# Designing a nanobody against a halobacterial ArsR-type protein

The target is an HTH arsR-type domain-containing protein from Halobacteria.

Target sequence: MDAVGDDELLALLEDEYARAIIAELTTGPMSVSELCTACEMSDPTAYRRLDRLVAADLVAERQAVDPDGHHYKRYVATVEDVTVTFVDGTYDIAVTRSSQDPADRFTDLFEGLS

Starting nanobody, numbered sequentially along the chain: QVQLVESGGGLVQPRGSLRLSCAASGFIAGIKFMSWYRQAPGKEREMVSTIRIKDNSTNYSDSVKGRFTISRDNAKNTVYLHMNSLKPEDTAVYYCNAWYPDGDPWGQGTQVTVSS

Co-folded model of the target and the binder:
Amino acid sequence: MDAVGDDELLALLEDEYARAIIAELTTGPMSVSELCTACEMSDPTAYRRLDRLVAADLVAERQAVDPDGHHYKRYVATVEDVTVTFVDGTYDIAVTRSSQDPADRFTDLFEGLS
Amino acid sequence: QVQLVESGGGLVQPRGSLRLSCAASGFIAGIKFMSWYRQAPGKEREMVSTIRIKDNSTNYSDSVKGRFTISRDNAKNTVYLHMNSLKPEDTAVYYCNAWYPDGDPWGQGTQVTVSS
């Protein structure tokens, strides 16, 4: 299997700002403003890491609408753990992510009708 | 669809206490987080407290730590915000929010006013 992105995964996990963002997002969904406050980082710093974290599927981005009708984005951690396994003269990186597949919930509902 | 209904807001004196309730209804099985946010006039909405449904772990903003407590009653599908030692700067509309993969609905908001 092609491991395109293993280097990027490792670079993100080495990055203190990226780790701080992931850690905060395990406590609940957050906007960029909330992350900047919680992690004590600037807007540009947060945006650069969030773009990469979303591209790596370690964090998910959601568009939301507040009670006043204003659009904003919130982020959540999708990563639960990362495992590095050394075997056969190389290594593999495996990422475990949260699973909330609406199709699985829909299927369970229909199968309960028997 | 999850529906959220807040209650318990009102006028309270400084150092007073208040309990907000957020009742959740609909297809609530998929909710992962329930949160309280607040928005004062002319200010951005801010997170106050969040509870993670799978293990009831809690998180608080620094401005309310030690004064506010979030709790959950599974039997009633209700989340509470117990507010103690209230200050005038706690005056805001308080909103309940739920997060699940398919959405993050908001309640209508309940006004809390701490008189000076």

All structures and outcomes here come from computed predictions, not from measured binding.

1. What does P101G in the binder's CDR3 do? It leaves predicted affinity about the same. Glycine frees a backbone that proline restrains, but the nanobody cannot be placed reliably on the target with either residue. The starting design is kept.

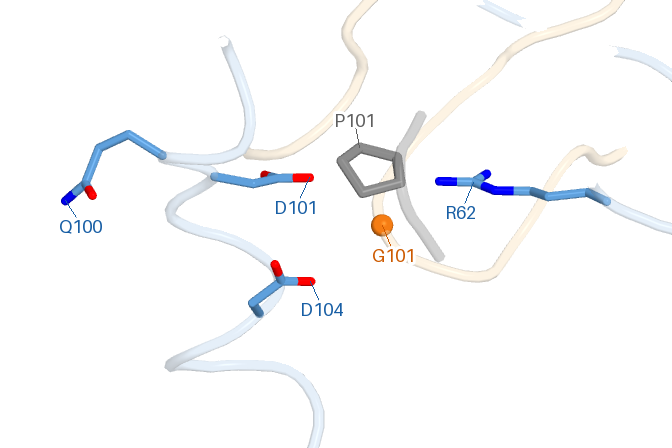
P101G is shown with target R62, Q100, D101 and D104, with the old side chain in gray, the new one in orange and target residues in blue. In every panel, a dashed line is a polar contact in that particular model; some don't hold up in repeat predictions, and the text doesn't count them.

2. How does D104E, also in CDR3, fare? It comes out behind the starting design in the prediction and is dropped. Glutamate keeps the charge and adds a methylene, but neither design has a dependable binding mode whose contacts could explain the loss.

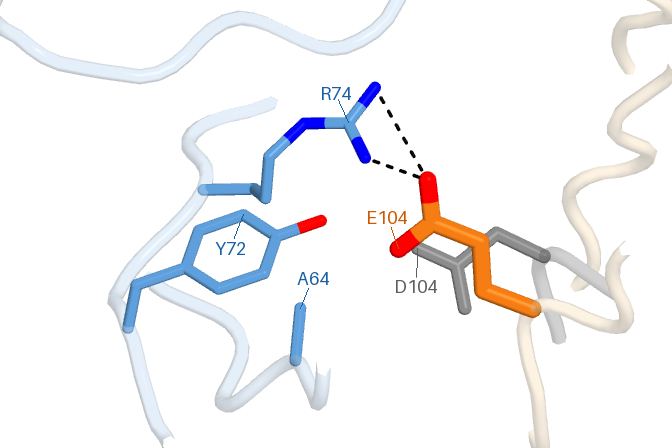
D104E is shown with target A64, Y72 and R74.

3. What follows from Y100T in CDR3? It is expected to enhance affinity greatly, and this mutant becomes the best design so far. The nanobody now adopts a defined position, with its T100 backbone hydrogen-bonded to target R62. Since that bond needs no particular side chain, the benefit may come from removing a bulky ring or from threonine shaping the loop.

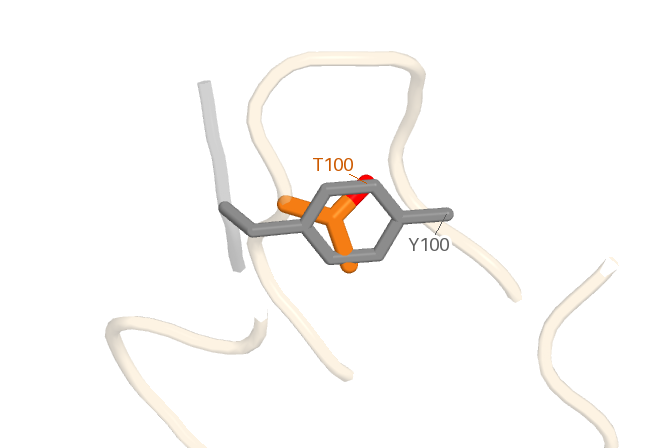
Y100T is shown with no target residue close enough to draw.

4. What happens with K32Q and F33Y in CDR1? The pair is expected to reduce affinity. Binder K32 lay against the like-charged target R105, while Q32 hydrogen-bonds to the backbone of target S99, and binder R45 gains a salt bridge to target D66. These changes look helpful, but binder F33 rested on target T27, G28, P29 and V76, and Y33 loses T27. The added hydroxyl may fit poorly, though neither substitution is tested alone.

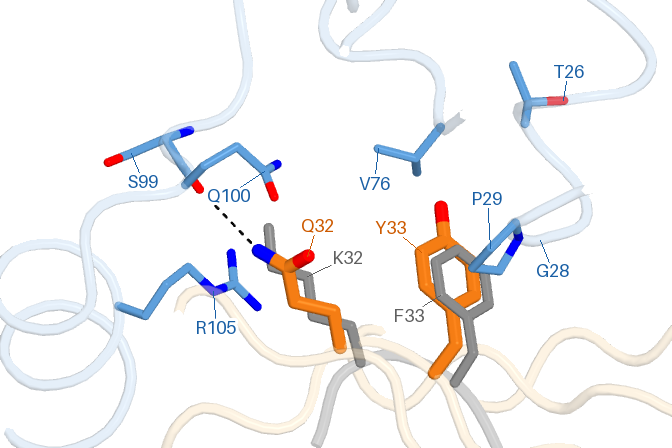
K32Q and F33Y are shown with target G28, P29, V76, S99 and R105.

5. How do A29V in CDR1 and W99E in CDR3 compare with the best design so far? They come out far behind in the prediction, with no reliable placement. Binder A29 had no lasting target contact, whereas W99 lay against target P29, R62, R74 and V76. Losing that broad ring is the likelier cause.

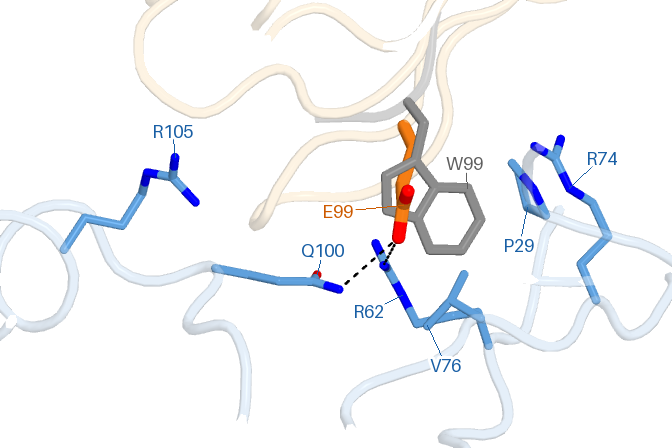
W99E is shown with target P29, R62, R74 and V76.

6. What if the binder takes F33Q and W99D? Predicted affinity falls sharply, and the binding mode becomes uncertain. Both aromatic rings that covered target P29 and V76 give way to smaller polar groups. An acid near target R62 and R74 apparently cannot make up for the lost packing.

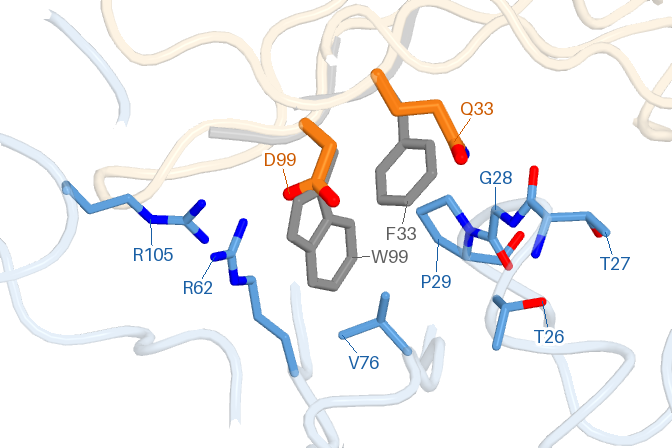
F33Q and W99D are overlaid on the earlier pose, with target T27, P29, R62 and V76.

7. What is the effect of N97G at the base of CDR3? It is expected to reduce affinity greatly. Binder N97 hydrogen-bonded to target R74, and the mutant has no well-defined position. This single substitution suggests that the asparagine matters, through its bond or because glycine loosens the loop.

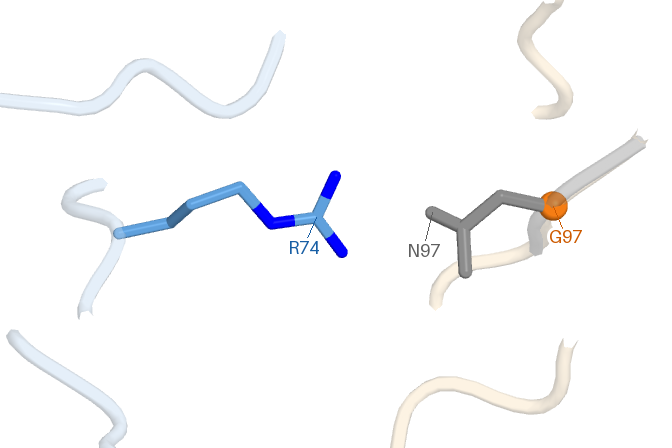
N97G is overlaid on the earlier pose beside target R74.

8. Where do N56G in CDR2 and G103Y in CDR3 leave the design? They put it ahead in the prediction, and both are carried forward with Y100T. Binder position 56 has no persistent target contact in either form, and Y103 keeps the backbone hydrogen bond that G103 made to target R62. The contacts do not explain the gain, though altered loop flexibility might.

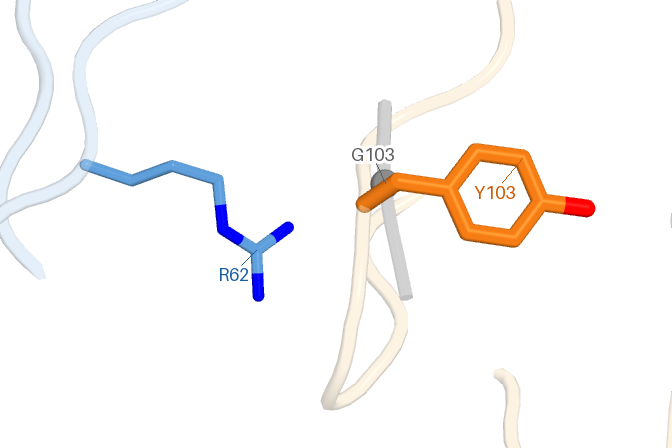
G103Y is shown beside target R62.

9. What comes of I28T and G30S in CDR1? Predicted affinity is essentially unchanged, and neither is kept. Binder position 28 has no regular target contact before or after, and position 30 goes from none to grazing target P102. These small polar groups seem too peripheral to matter much.

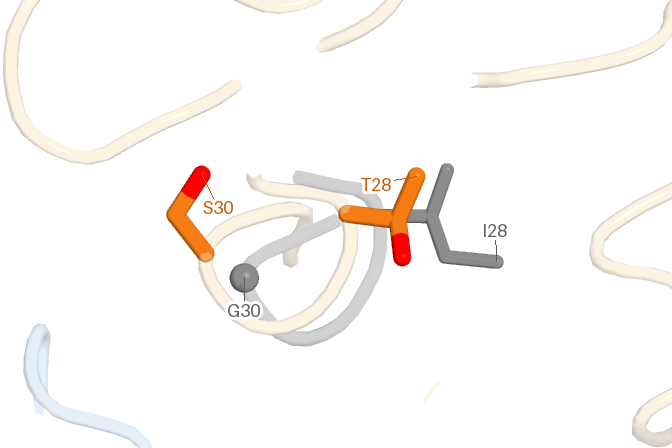
I28T and G30S are shown with no target residue close enough to draw.

10. How does CDR3 respond to W99D with D102Y? The mutant falls far behind in the prediction and cannot be placed reliably. Binder D102 only brushed target R62, while W99 covered target P29, R62, R74 and V76. The result fits the earlier losses of tryptophan, although Y102 may contribute.

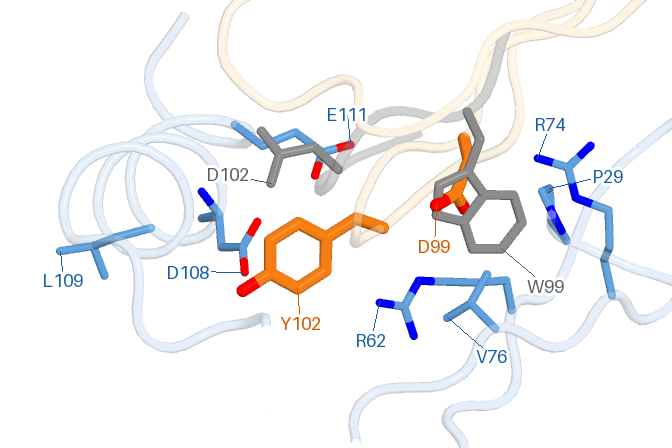
W99D and D102Y are shown with target P29, R62, R74, V76, D108 and E111.

11. What about P101R and D102T in the same loop? The prediction is about level, so the pair is not adopted. Binder R101 keeps the backbone bond to target R62 and trades proline's packing against target Q100 for a salt bridge to target D108. Binder T102 hydrogen-bonds to target E111. Elsewhere, binder K32 gains a salt bridge to target D104, and binder M47 a backbone bond to target E34. Extra polar contacts need not help, perhaps because they replace bonds to water.

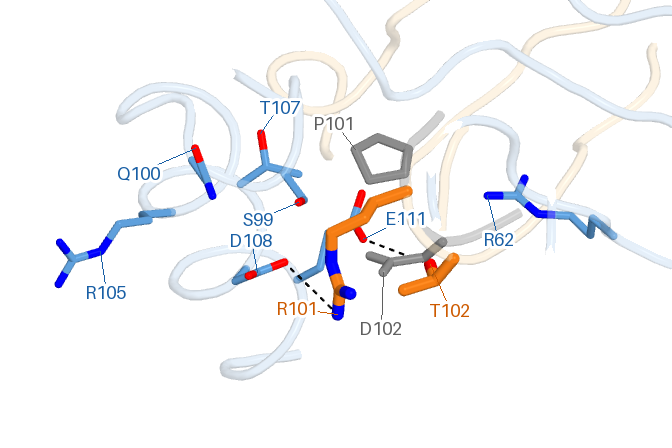
P101R and D102T are shown with target R62, Q100, D108 and E111.

12. And if P101R is paired with S57I in CDR2? This combination is expected to enhance affinity, and both substitutions join the best design so far. Binder I57 lightly touches target T27, where serine had no stable contact. R101 retains the backbone bond to target R62, loses the packing against target Q100 and forms no salt bridge here. A little added nonpolar contact may help, but the contacts give no clear explanation.

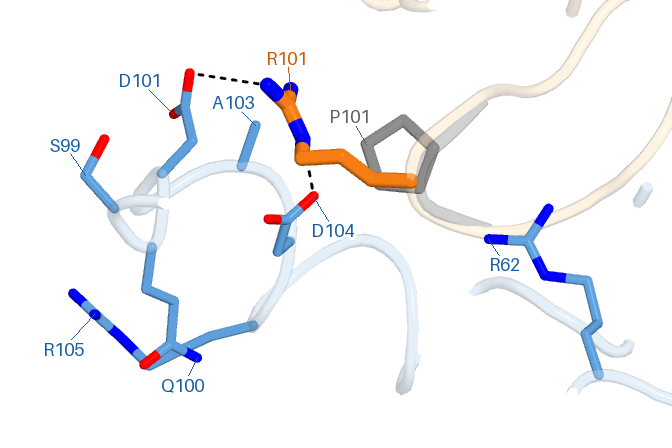
P101R is shown with target R62, Q100, D101 and D104.

13. What do F33W in CDR1 and R52E in CDR2 do together? They are expected to reduce affinity greatly, leaving no dependable binding mode. Binder F33 fitted against target T27, G28, P29 and V76, and binder R52 hydrogen-bonded to the backbone of target T26. Tryptophan may be too large, while glutamate cannot donate that bond. Either could be responsible.

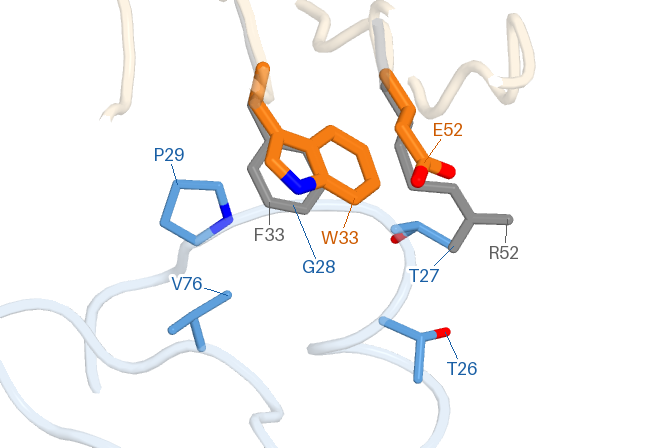
F33W and R52E are overlaid on the earlier pose, with target T26, T27, G28, P29 and V76.

14. How does the binder fare with R52G and D102F? It comes out far behind in the prediction, its position uncertain. Glycine removes the side chain that reached target T26, and phenylalanine replaces an acid at the edge of target R62. The lost hydrogen bond is a plausible cause, but so is the new ring.

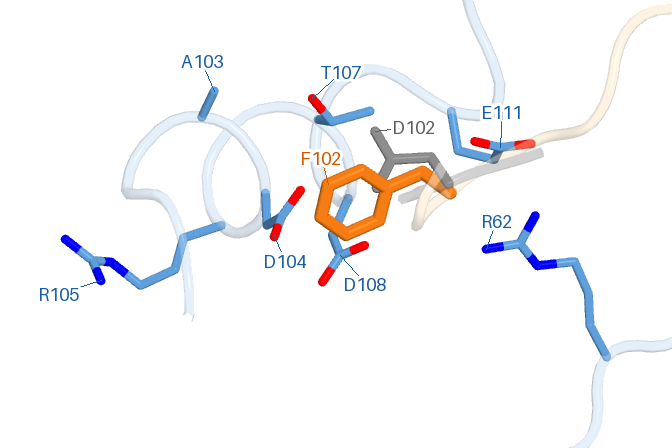
D102F is overlaid on the earlier pose, with target R62, D104, D108 and E111.

15. What results from T50V in CDR2 with D102Y in CDR3? A large drop in affinity is predicted. Binder T50 skimmed target T27, G28 and P29, and V50 reaches only the first two. Position 102 still just touches target R62. Such small contact changes do not explain the drop, which could reflect the lost threonine hydroxyl or the exchange of an acid for a ring.

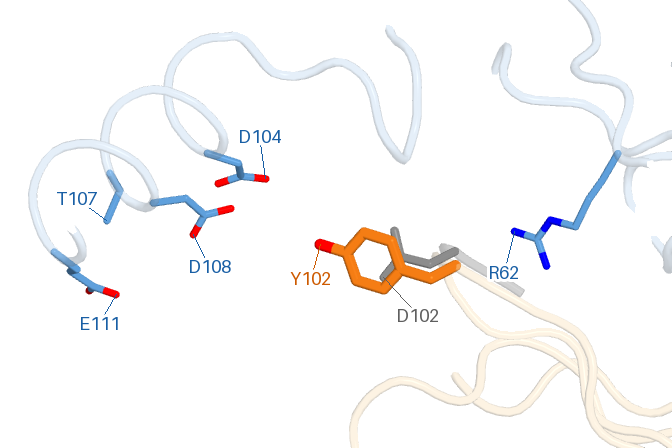
D102Y is shown with target R62, D104, T107, D108 and E111.

16. Where does a mutant with T100N and D104E in CDR3 land? It lands far behind in the prediction. N100 preserves the backbone bond to target R62. Binder D104, however, formed salt bridges to target R62 and R74 and a hydrogen bond to target Y72, and E104 keeps only the R74 bridge. New packing of binder Y37 against target R74 and binder R101 against target Q100 does not compensate. Glutamate is probably too long, consistent with mutant 2, though N100 may also cost something.

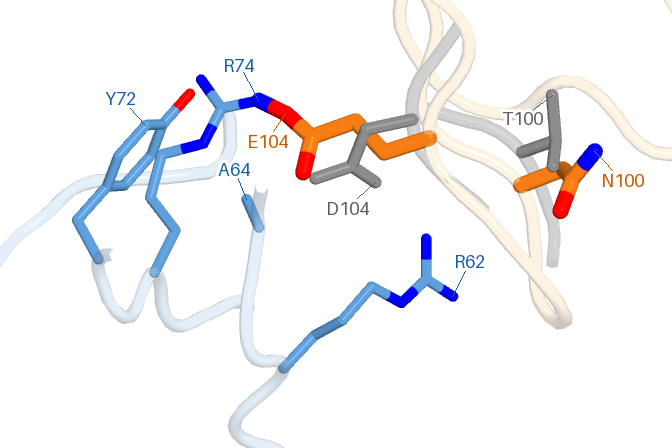
T100N and D104E are shown with target R62, A64, Y72 and R74.

17. What does the binder substitution D104G do alone? It is expected to reduce affinity greatly. Glycine removes the carboxylate that linked target R62, R74 and Y72, and no reliable placement remains. Together with the glutamate mutants, this suggests that both the charge and the length of aspartate matter.

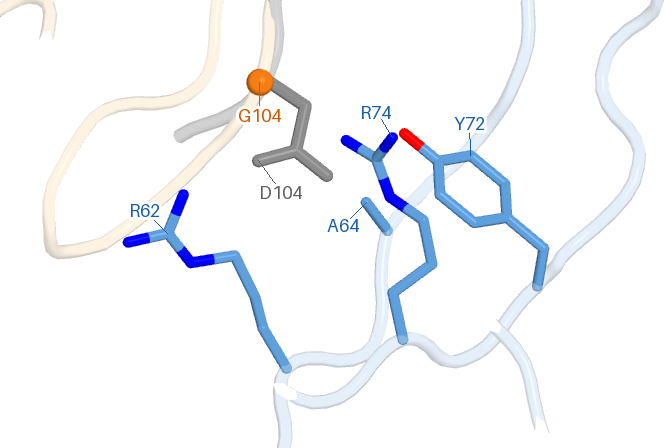
D104G is overlaid on the earlier pose, with target R62, A64, Y72 and R74.

The best design overall is mutant 12, carrying N56G, S57I, Y100T, P101R and G103Y. It comes out far ahead of the start in the prediction, and its interface is modelled with moderate confidence.

Final sequence: QVQLVESGGGLVQPRGSLRLSCAASGFIAGIKFMSWYRQAPGKEREMVSTIRIKDGITNYSDSVKGRFTISRDNAKNTVYLHMNSLKPEDTAVYYCNAWTRDYDPWGQGTQVTVSS

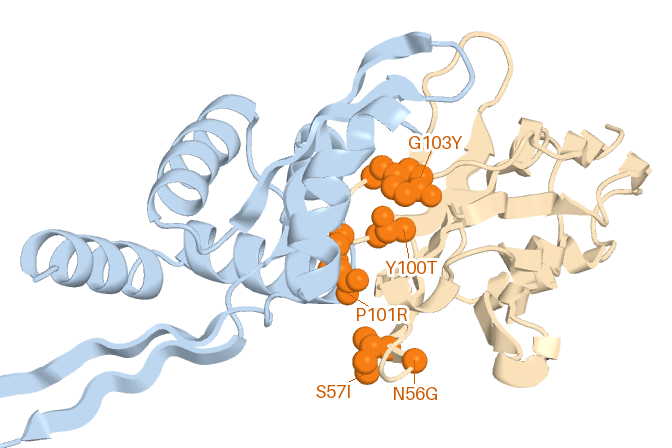
The final complex is shown with the target in pale blue, the binder in pale orange and side chains that differ from the start as orange spheres.

The predictions favor a binder organized around target R62 and R74. A short acid, binder D104, bridges both arginines and bonds to target Y72. The polar side chains of binder N97 and Y37 hydrogen-bond to R74, while the binder backbone at 100, 101 and 103 holds R62. At binder position 100, threonine is strongly preferred to tyrosine.

Aromatic packing is favored alongside this network, with binder F33 and W99 covering target P29 and V76. Binder R52 and N59 add hydrogen bonds to target T26 and T27, respectively. In the framework, binder R45, Y95 and W106 surround target P67, with R45 forming a salt bridge to target D68 and W106 bonding to target Y72, although no mutant tests these three.

The predictions argue most directly against glycine at binder 97 or 104 and glutamate at 104. From paired substitutions, and so less certainly, they also disfavor acids at 99, aromatic rings at 102 and the replacements tried for F33 and R52. Preserving the central contacts appears more useful than adding polar ones around the edge.